Antibody variants against a BolA family transcriptional regulator

The starting design is an antibody Fv whose heavy chain (HC) and light chain (LC) sit against a helical stretch of the target and the loop that follows it. The target is a BolA family transcriptional regulator from Pseudomonadota.

Starting design: VH: EVQLVQSGAEVKKPGSSVKVSCKASGGDFLMSGISWVRQAPGQGLEWMGAILIILDYPNYAQKFQGRVTITADESTSTAYMELSSLRSEDTAVYYCARSAQINYYMHYWGQGTLVTVSS VL: NFMLTQPHSVSESPGKTVTISCTRSSGSITSYYVQWYQQRPGSAPTTVIYENSKRPSGVPDRFSGSIDSSSNSASLTISGLKTEDEADYYCQSINRSTASQIFGGGTKLTVL

Target sequence: MTEQELINLLRASFPDAEISVSLDGSHVEITVVTPEFEGLRPVARQQRVYAPLAALIADGTLHAVNITAQTP

Computed backbone of the complex, before any changes:
């Protein structure tokens, strides 16, 4: 799994967001900036970003995911 | 400190179901995974499945697909494992195990629940 | 699908060092992290090694883990053996294709 592959996966889920990814082995830092997060509580933002990653966490590709979820 | 306390021992008849609870305290329950592992008498550890709490995303071992249901209730910080169509071979101690992050690591273990399936 | 093969039993004297092997039957041992669990008689398992070589808080540094790509195996090494180390030890890794956690068959460590 490369950073670009992960960006592409997140892009499919967030077509209009600013997305940045820093991948180190199975540990990843993700930033997603989108107006979609307006009105969402922090837990709901976390859930929304984790959703496209669920299969990768389940198969052990990702073990540690740190998410920054912001509005523009 | 993280603790996992499981429901008490059960005796079941073949063909019935059992639902084992696993109540978590300490840490952030939502930001964790819960695995279920069983151990038949004198045998090794066998993974049954797990759930990522924040996503309500269960994942089941192929052997148990169709017979096992893993759920979680955030309001009570409790995970559940239900095994249906019980057979004598399902007699085992059932453990829950919890991660410290959103993954399937088994960092913290419950005390185990003996389920005996006998006619 | 793969298996994790462990010796059925090992024994060694107090104060000595023992190594318990965990050999992966197919696919590379280096592809996914290996965990190790200790289970004393009558007790729940506890985690002694995760991510190949890391120790959870409270696990003494005489427990160490390693992997060896040439033999396609992981190893748990326990130095300065104590009688309390007498337990069953299980290795574990993931089968990526099925997203399943796979345990080794377990090794009974006797300290005599």
């Amino acid at each position: 799994m490369t950073e670009q592959e992960l960006i592409n996966l997140l892009r499919a889920s967030f077509p209009d967001a600013e997305i940045s990814v820093s991948l180190d082995g199975s540990h990843v830092e993700i930033t997603v900036v989108t107006p979609e997060f307006e009105g969402l509580r922090p837990v709901a933002r976390q859930q929304r970003v984790y959703a496209p990653l669920a299969a990768l966490i389940a198969d052990g590709t990702l073990h540690a995911v740190n998410i920054t979820a912001q509005t523009p | 400190e993280v603790q996992l306390v499981q429901s008490g021992a059960e005796v079941k008849k073949p063909g019935s179901s059992v639902k084992v609870s696993c109540k978590a305290s300490g840490g952030d329950f939502l930001m964790s995974g819960i695995s279920w592992v069983r151990q038949a008498p004198g045998q090794g550890l066998e993974w049954m499945g797990a759930i990522l709490i924040i996503l309500d995303y269960p994942n089941y071992a192929q052997k148990f697909q169709g017979r096992v249901t893993i759920t979680a209730d955030e309001s009570t910080s409790t995970a559940y494992m239900e095994l249906s169509s019980l057979r004598s071979e399902d007699t085992a101690v059932y453990y829950c195990a919890r991660s410290a992050q959103i993954n399937y690591y088994m960092h913290y273990w419950g005390q185990g629940t003996l389920v005996t399936v006998s006619s | 699908n793969f298996m994790l093969t462990q010796p059925h039993s090992v024994s060694e004297s107090p104060g000595k060092t023992v190594t318990i092997s965990c050999t992966r039957s197919s696919g590379s041992i280096t592809s996914y992290y290996v965990q190790w669990y200790q289970q004393r008689p009558g007790s729940a398992p506890t985690t002694v090694i995760y991510e190949n070589s890391k120790r959870p808080s409270g696990v003494p540094d005489r427990f160490s883990g390693s992997i060896d790509s040439s033999s396609n195996s992981a190893s748990l090494t326990i130095s300065g053996l104590k009688t309390e180390d007498e337990a069953d030890y299980y290795c574990q890794s993931i089968n990526r294709s099925t997203a399943s956690q796979i345990f080794g068959g377990g090794t009974k460590l006797t300290v005599l």

Every structure here is generated by a model, and every effect on binding is predicted from those structures rather than measured. Numbering is sequential along each chain and follows no antibody scheme. Binder residues carry HC or LC, and all others belong to the target.

The heavy chain covers the helical stretch. HC Leu30 in CDR-H1 touches Val43. In CDR-H2, HC Ile54 lies against Gln46 and Gln47, HC Leu55 against Tyr50, Ala51 and Ala54, HC Tyr57 against Ala54, and HC Leu52 against Ile57. CDR-H3 reaches Tyr50 and Ala58 and hydrogen-bonds to His63. The light chain meets Gly60 and His63 through CDR-L1 and gathers around Asp59 through CDR-L3. This design is the first running best, and each variant is made from the running best and compared with it.

1. HC Ile102→Tyr + LC Tyr33→Lys. The isoleucine rests on target Tyr50, and the original tyrosine on His63. The predicted effect is negative. The variant cannot be placed reliably on the target, so its contacts are unknown. Crowding near Tyr50 or poorer packing on His63 could be responsible.

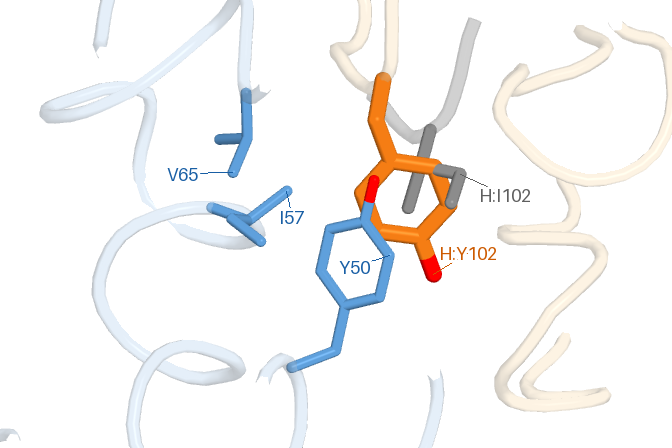
HC Ile102→Tyr near target Tyr50, Ile57 and Val65, with the old side chain gray, the new one orange and target residues blue. Throughout, dashed lines are the polar contacts of just the one model drawn; the text follows the consensus of the predictions, so the two can differ.

2. HC Ile54→Ser + LC Arg96→Asp. The isoleucine contacts target Gln46 and Gln47, with a backbone hydrogen bond to the latter, while the arginine forms a salt bridge with Asp59. Together the mutations have a negative predicted effect. No dependable pose emerges, but serine offers less packing surface, and aspartate would bring like charge toward Asp59.

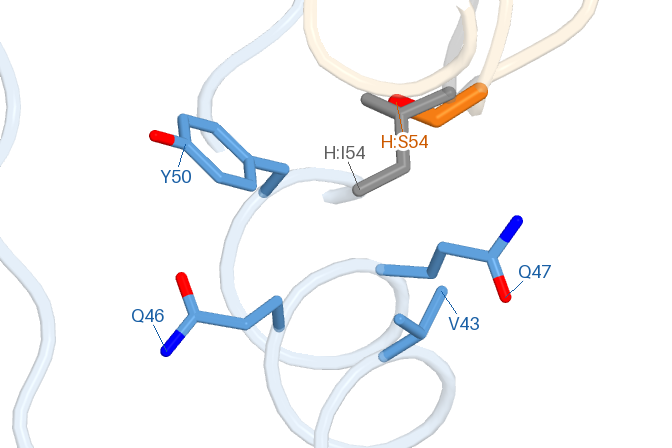
HC Ile54→Ser beside target Val43, Gln46, Gln47 and Tyr50.

3. HC Gln101→His + LC Glu51→Gln. Both original residues only graze the target, the glutamine at His63 and Ala64, and the CDR-L2 glutamate at His27 and His63. The effect is predicted to be negative. The binding arrangement is uncertain, and such faint starting contacts do not explain the loss.

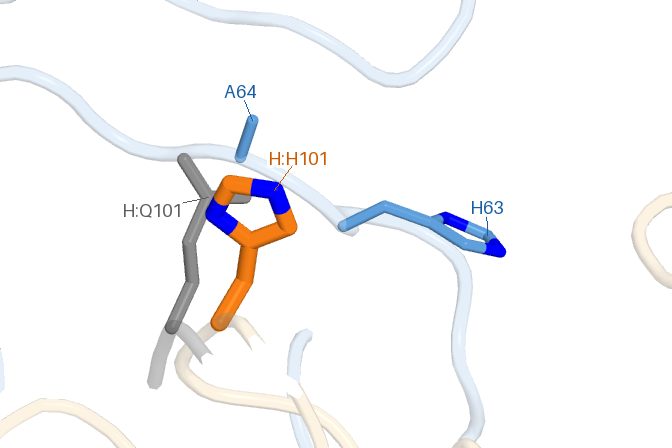
HC Gln101→His with target His63 and Ala64.

4. HC Leu52→Tyr. This leucine makes a nonpolar contact with target Ile57. On its own, the mutation has a negative predicted effect. The modelled complex is too uncertain to read, though a long aromatic side chain may fit poorly where leucine sits.

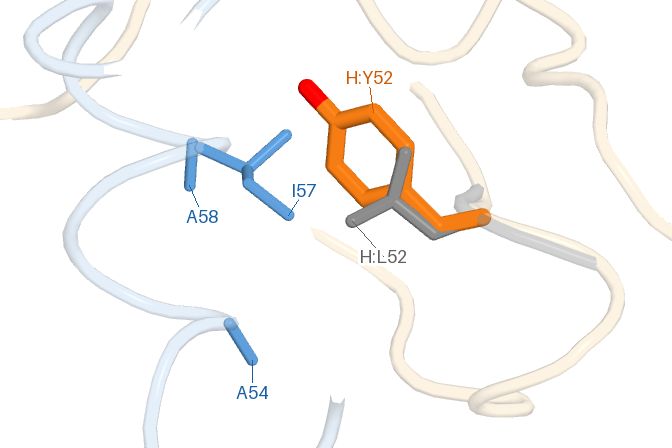
HC Leu52→Tyr, overlaid on the earlier design's pose, near target Ala54, Ile57 and Ala58.

5. LC Tyr32→Asn. The tyrosine lies against Gly60 in the target loop. The predicted effect is strongly positive, and this variant becomes the running best. The asparagine hydrogen-bonds to the backbone of Asp59. Glycine has no side chain for a ring to pack against, so a small polar group that engages the nearby backbone probably suits this surface better.

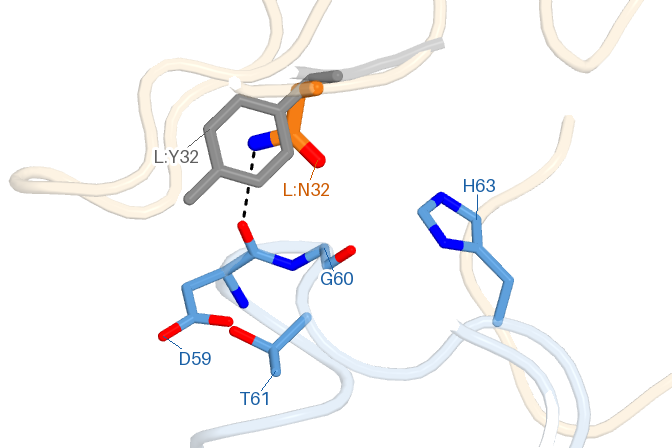
LC Tyr32→Asn beside target Asp59, Gly60, Thr61 and His63.

6. LC Arg96→Asn + LC Ala99→Leu. In the running best, the arginine has a salt bridge to target Asp59 and a hydrogen bond to Thr61, and the alanine sits against Ala58 and Asp59. Here the predicted effect is strongly negative, with no trustworthy placement. Asparagine may be too short to reach, or leucine too large for the alanine's space.

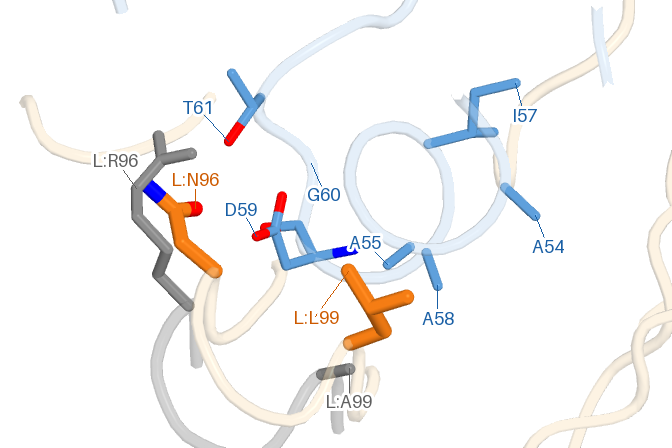
LC Arg96→Asn + LC Ala99→Leu, overlaid on the earlier design's pose, near target Ala58, Asp59 and Thr61.

7. HC Leu52→Glu. The leucine's partner is again target Ile57. A strongly negative effect is predicted, and the model settles on no clear pose. The likely cost is putting a carboxylate, which prefers water, against a hydrocarbon side chain.

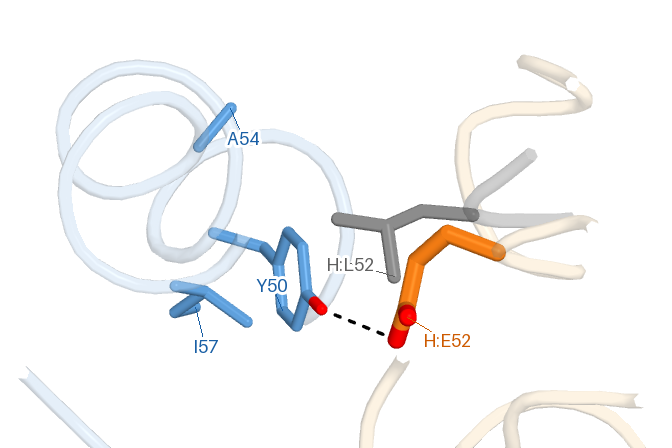
HC Leu52→Glu with target Tyr50, Ala54 and Ile57.

8. HC Leu52→Ile + HC Tyr105→Gly. The leucine touches target Ile57, and the tyrosine both packs against and hydrogen-bonds to His63. The pair's predicted effect is negative. Isoleucine keeps the Ile57 contact, but glycine makes no lasting contact, and HC Leu55 loses Gln47. The missing His63 interaction is a plausible cause, although neither mutation is tested alone.

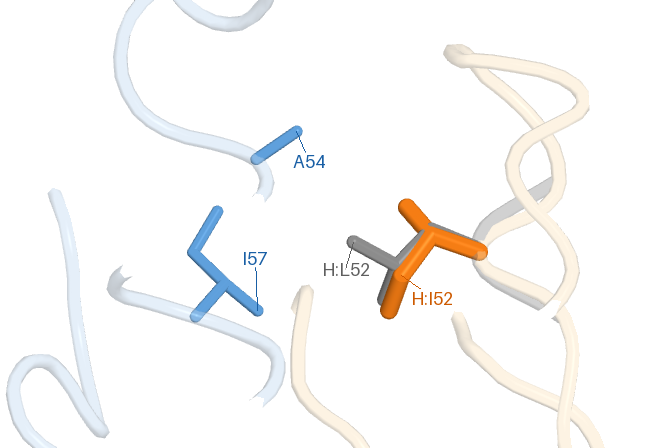
HC Leu52→Ile next to target Ala54 and Ile57.

9. HC Leu55→Tyr + HC Tyr104→Ile. The leucine spans target Gln47, Tyr50, Ala51 and Ala54, and the original tyrosine covers Ala58. The predicted effect is negative by a wide margin. The new tyrosine hydrogen-bonds to the Ala51 backbone, isoleucine retains Ala58, and contacts appear elsewhere with Ser26, His63 and Ala64. However, LC Ile94 leaves Asp59, LC Arg96 loses its salt bridge and LC Ala99 leaves Ala58. This suggests that the binder shifts at the expense of CDR-L3.

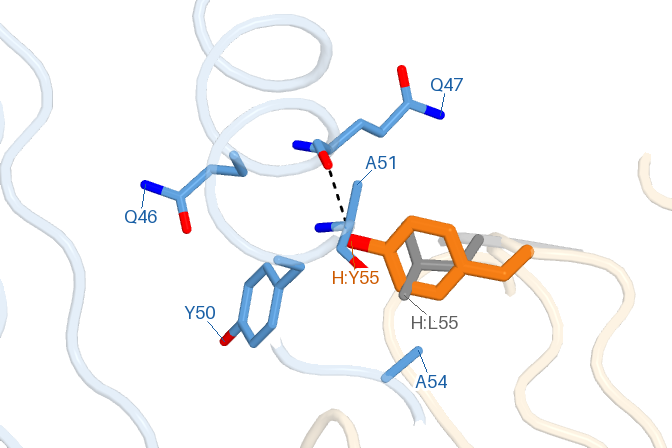
HC Leu55→Tyr among target Gln47, Tyr50, Ala51 and Ala54.

10. HC Leu55→Val + HC Ile102→Val. Both original side chains touch target Tyr50, and the leucine also reaches Gln47, Ala51 and Ala54. The predicted effect is positive, so both mutations enter the running best. Each valine keeps Tyr50, and HC Val55 also keeps Ala51. Meanwhile HC Met31 gains Tyr50 and HC Leu52 gains Ala54. Smaller nonpolar side chains may let their neighbors settle against the helix.

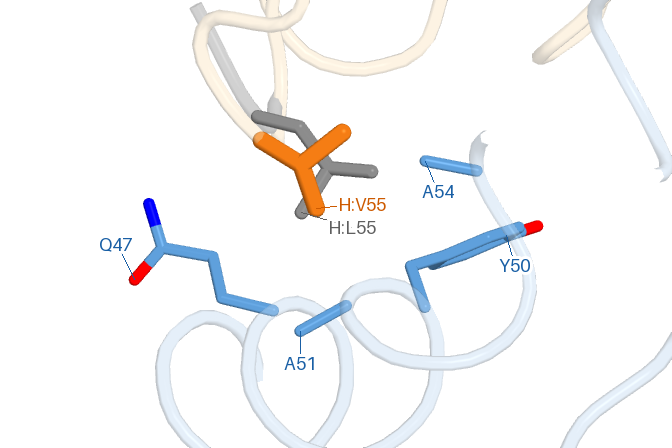
HC Leu55→Val among target Gln47, Tyr50, Ala51 and Ala54.

11. HC Ile54→Leu + HC Tyr105→Asp. The isoleucine now touches target Gln46, Gln47 and Tyr50, with its backbone bond to Gln47, and the tyrosine packs and hydrogen-bonds at His63. With a positive predicted effect, this pair is carried forward. Both replacements preserve those contacts. LC Glu51 gains packing and a hydrogen bond at His63, and HC Gln101 gains Ala64. HC Met31 loses Tyr50, and LC Arg96 loses its salt bridge and its Thr61 hydrogen bond. A better polar fit around His63 may outweigh these losses, but the credit cannot be divided between the mutations.

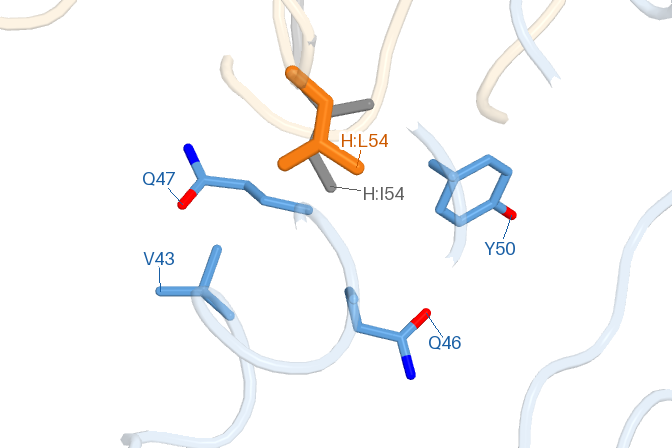
HC Ile54→Leu beside target Val43, Gln46, Gln47 and Tyr50.

12. HC Leu54→Tyr + LC Tyr33→Ser. The leucine lies along target Gln46, Gln47 and Tyr50, while LC Tyr33 touches His27 and His63 and hydrogen-bonds to His27. The result is a strongly negative predicted effect. The new tyrosine keeps the helix contacts and adds a bond to the Gln47 backbone, and HC Met31 regains Tyr50, but serine has no stable partner. Lost packing on the histidines may matter, as may extra bulk at the helix.

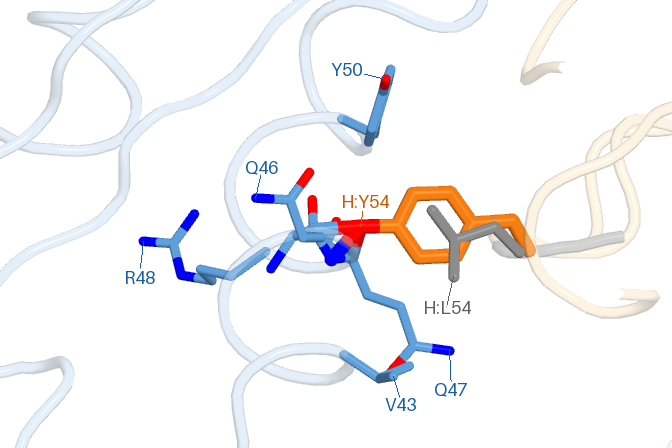
HC Leu54→Tyr with target Gln46, Gln47, Arg48 and Tyr50.

13. HC Tyr57→Asn + HC Asn103→Val. The tyrosine covers target Ala54 and Ala55, and HC Asn103 hydrogen-bonds to the His63 backbone. The predicted effect is large and negative. The new asparagine touches only Ala54, and valine meets Ile57 and His63 without the hydrogen bond. Despite gains elsewhere at Ile57 and Thr61, HC Gln101 and HC Asp105 lose their packing on Ala64 and His63, respectively. The backbone bond may help position CDR-H3, though reduced helix coverage could also contribute.

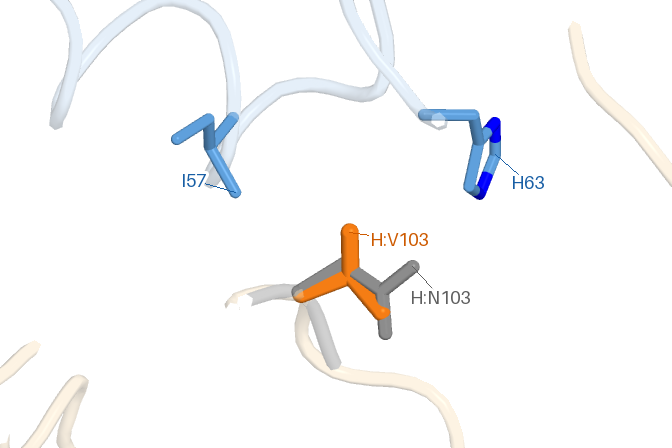
HC Asn103→Val near target Ile57 and His63.

14. HC Val55→Asn + LC Tyr33→Ser. The valine sits on target Tyr50 and Ala51, and the tyrosine on His27 and His63. This combination has a negative predicted effect. Asparagine keeps Tyr50 and bonds to the Gln47 backbone but gives up Ala51. Serine again holds no steady contact, and LC Glu51 loses its hydrogen bond to His63. The added bond apparently cannot repay what is lost.

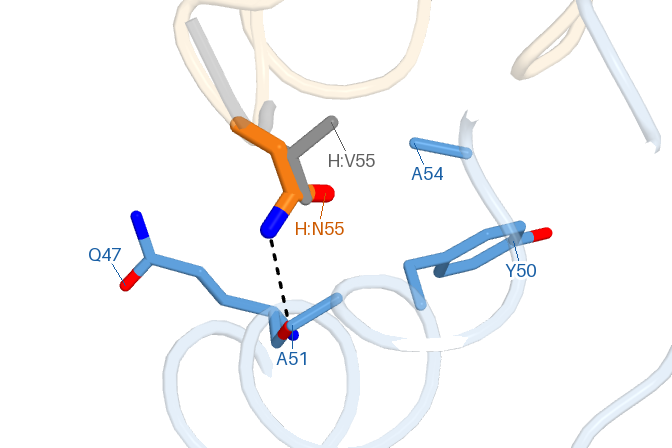
HC Val55→Asn among target Gln47, Tyr50, Ala51 and Ala54.

15. HC Leu52→Tyr + HC Asn103→Tyr. The leucine contacts target Ala54 and Ile57, and the asparagine holds the His63 backbone. The effect is predicted to be strongly negative. HC Tyr52 reaches Ile57 and Ala58, and HC Tyr103 reaches His27 and Ala64 without the backbone bond. Some contacts form elsewhere, but HC Gln101, HC Val102 and HC Tyr104 lose their packing. The rings probably displace CDR-H3.

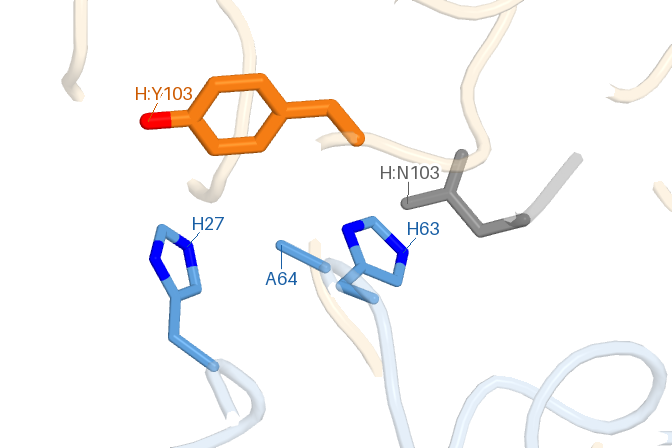
HC Asn103→Tyr, with the old binder overlaid on the new pose, near target His27, His63 and Ala64.

16. LC Tyr33→Leu. The tyrosine rests against target His27 and His63 and hydrogen-bonds to His27. The predicted effect is roughly neutral, and the running best keeps tyrosine. Leucine touches only His63. Read alongside the serine variants, this suggests that packing on His63 matters more here than the bond to His27.

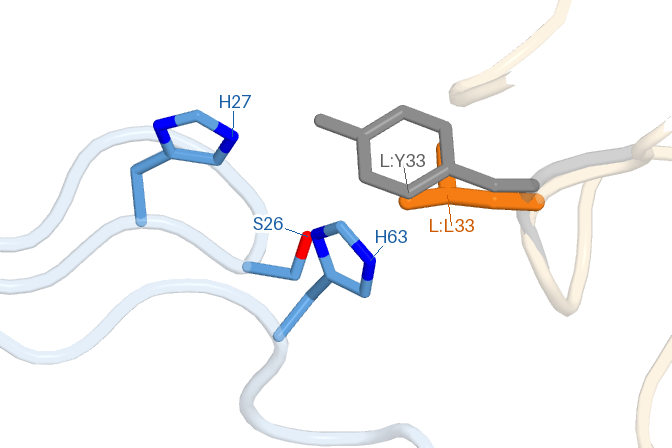
LC Tyr33→Leu beside target Ser26, His27 and His63.

17. HC Gln101→Arg. The glutamine lies against target Ala64. Essentially no change is predicted, so the mutation is not kept. Arginine retains Ala64 and adds hydrogen bonds to Asn66 and the Val65 backbone. The cost of ordering a long side chain and stripping away its water may cancel their benefit.

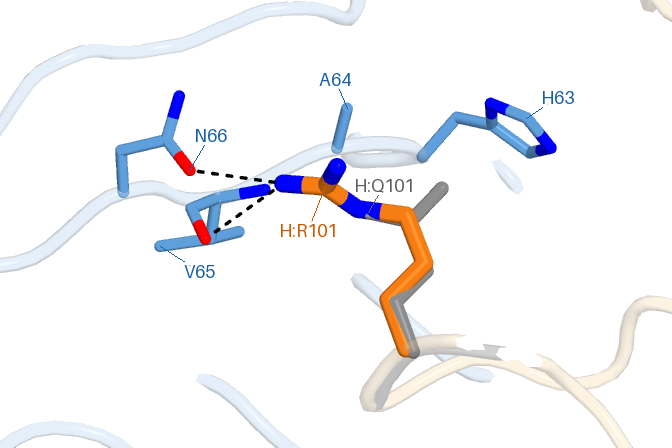
HC Gln101→Arg with target His63, Ala64, Val65 and Asn66.

18. HC Leu54→Glu + LC Glu51→Tyr. The leucine covers target Gln46, Gln47 and Tyr50, and LC Glu51 hydrogen-bonds to His27 and His63. The predicted effect is strongly negative, and no reliable complex is obtained. A charge in place of nonpolar packing, or a ring in place of the histidines' carboxylate partner, could each account for it.

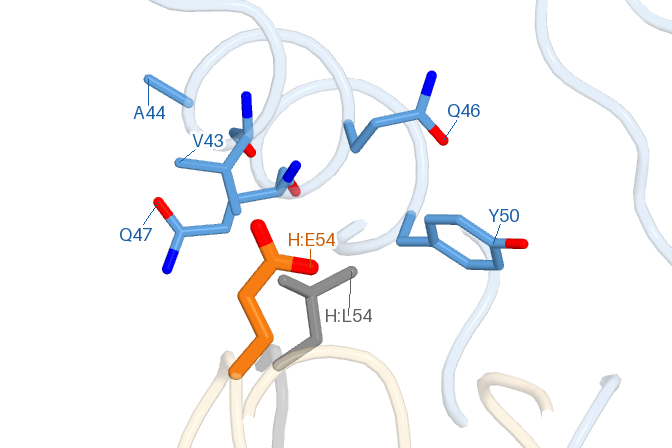
HC Leu54→Glu, overlaid on the earlier design's pose, near target Val43, Gln46, Gln47 and Tyr50.

The overall best is variant 11, which carries HC Ile54→Leu + HC Leu55→Val + HC Ile102→Val + HC Tyr105→Asp + LC Tyr32→Asn. Its predicted binding is far better than that of the starting design, and its interface is modelled with confidence.

Final design: VH: EVQLVQSGAEVKKPGSSVKVSCKASGGDFLMSGISWVRQAPGQGLEWMGAILILVDYPNYAQKFQGRVTITADESTSTAYMELSSLRSEDTAVYYCARSAQVNYDMHYWGQGTLVTVSS VL: NFMLTQPHSVSESPGKTVTISCTRSSGSITSNYVQWYQQRPGSAPTTVIYENSKRPSGVPDRFSGSIDSSSNSASLTISGLKTEDEADYYCQSINRSTASQIFGGGTKLTVL

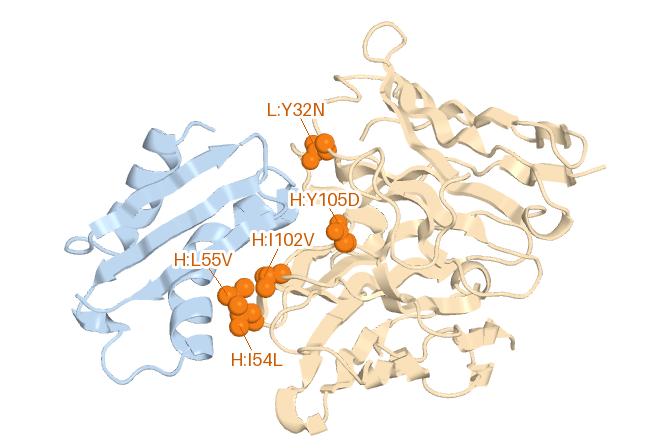
The whole final complex, with the target pale blue, the binder pale orange and side chains that differ from the start as orange spheres.

Along the target's helical stretch, the predictions favor aliphatic side chains of modest size: HC Leu52 on Ala54 and Ile57, HC Leu54 on Gln46, Gln47 and Tyr50, and HC Val55 and HC Val102 around Tyr50. Tyrosine and glutamate are each disfavored at HC position 52. Aromatic or polar replacements tried at the other three positions also fare poorly, though always alongside a second mutation. HC Tyr57 and HC Tyr104 remain as cover for the target's alanines.

Around the target loop, the predictions favor short polar side chains with well-placed partners. The clearest case is LC Asn32 on the Asp59 backbone. Paired mutations give less direct support to HC Asn103 on the His63 backbone and to HC Asp105 and LC Glu51 at His63. LC position 33 accepts either tyrosine or leucine against that histidine, and LC Arg96 and the small LC Ala99 stay beside Asp59.

The predictions thus argue against crowding the helix, putting charge on its nonpolar contacts and removing side-chain contact with His63. They give little reason to add a hydrogen bond if existing packing is lost along the way.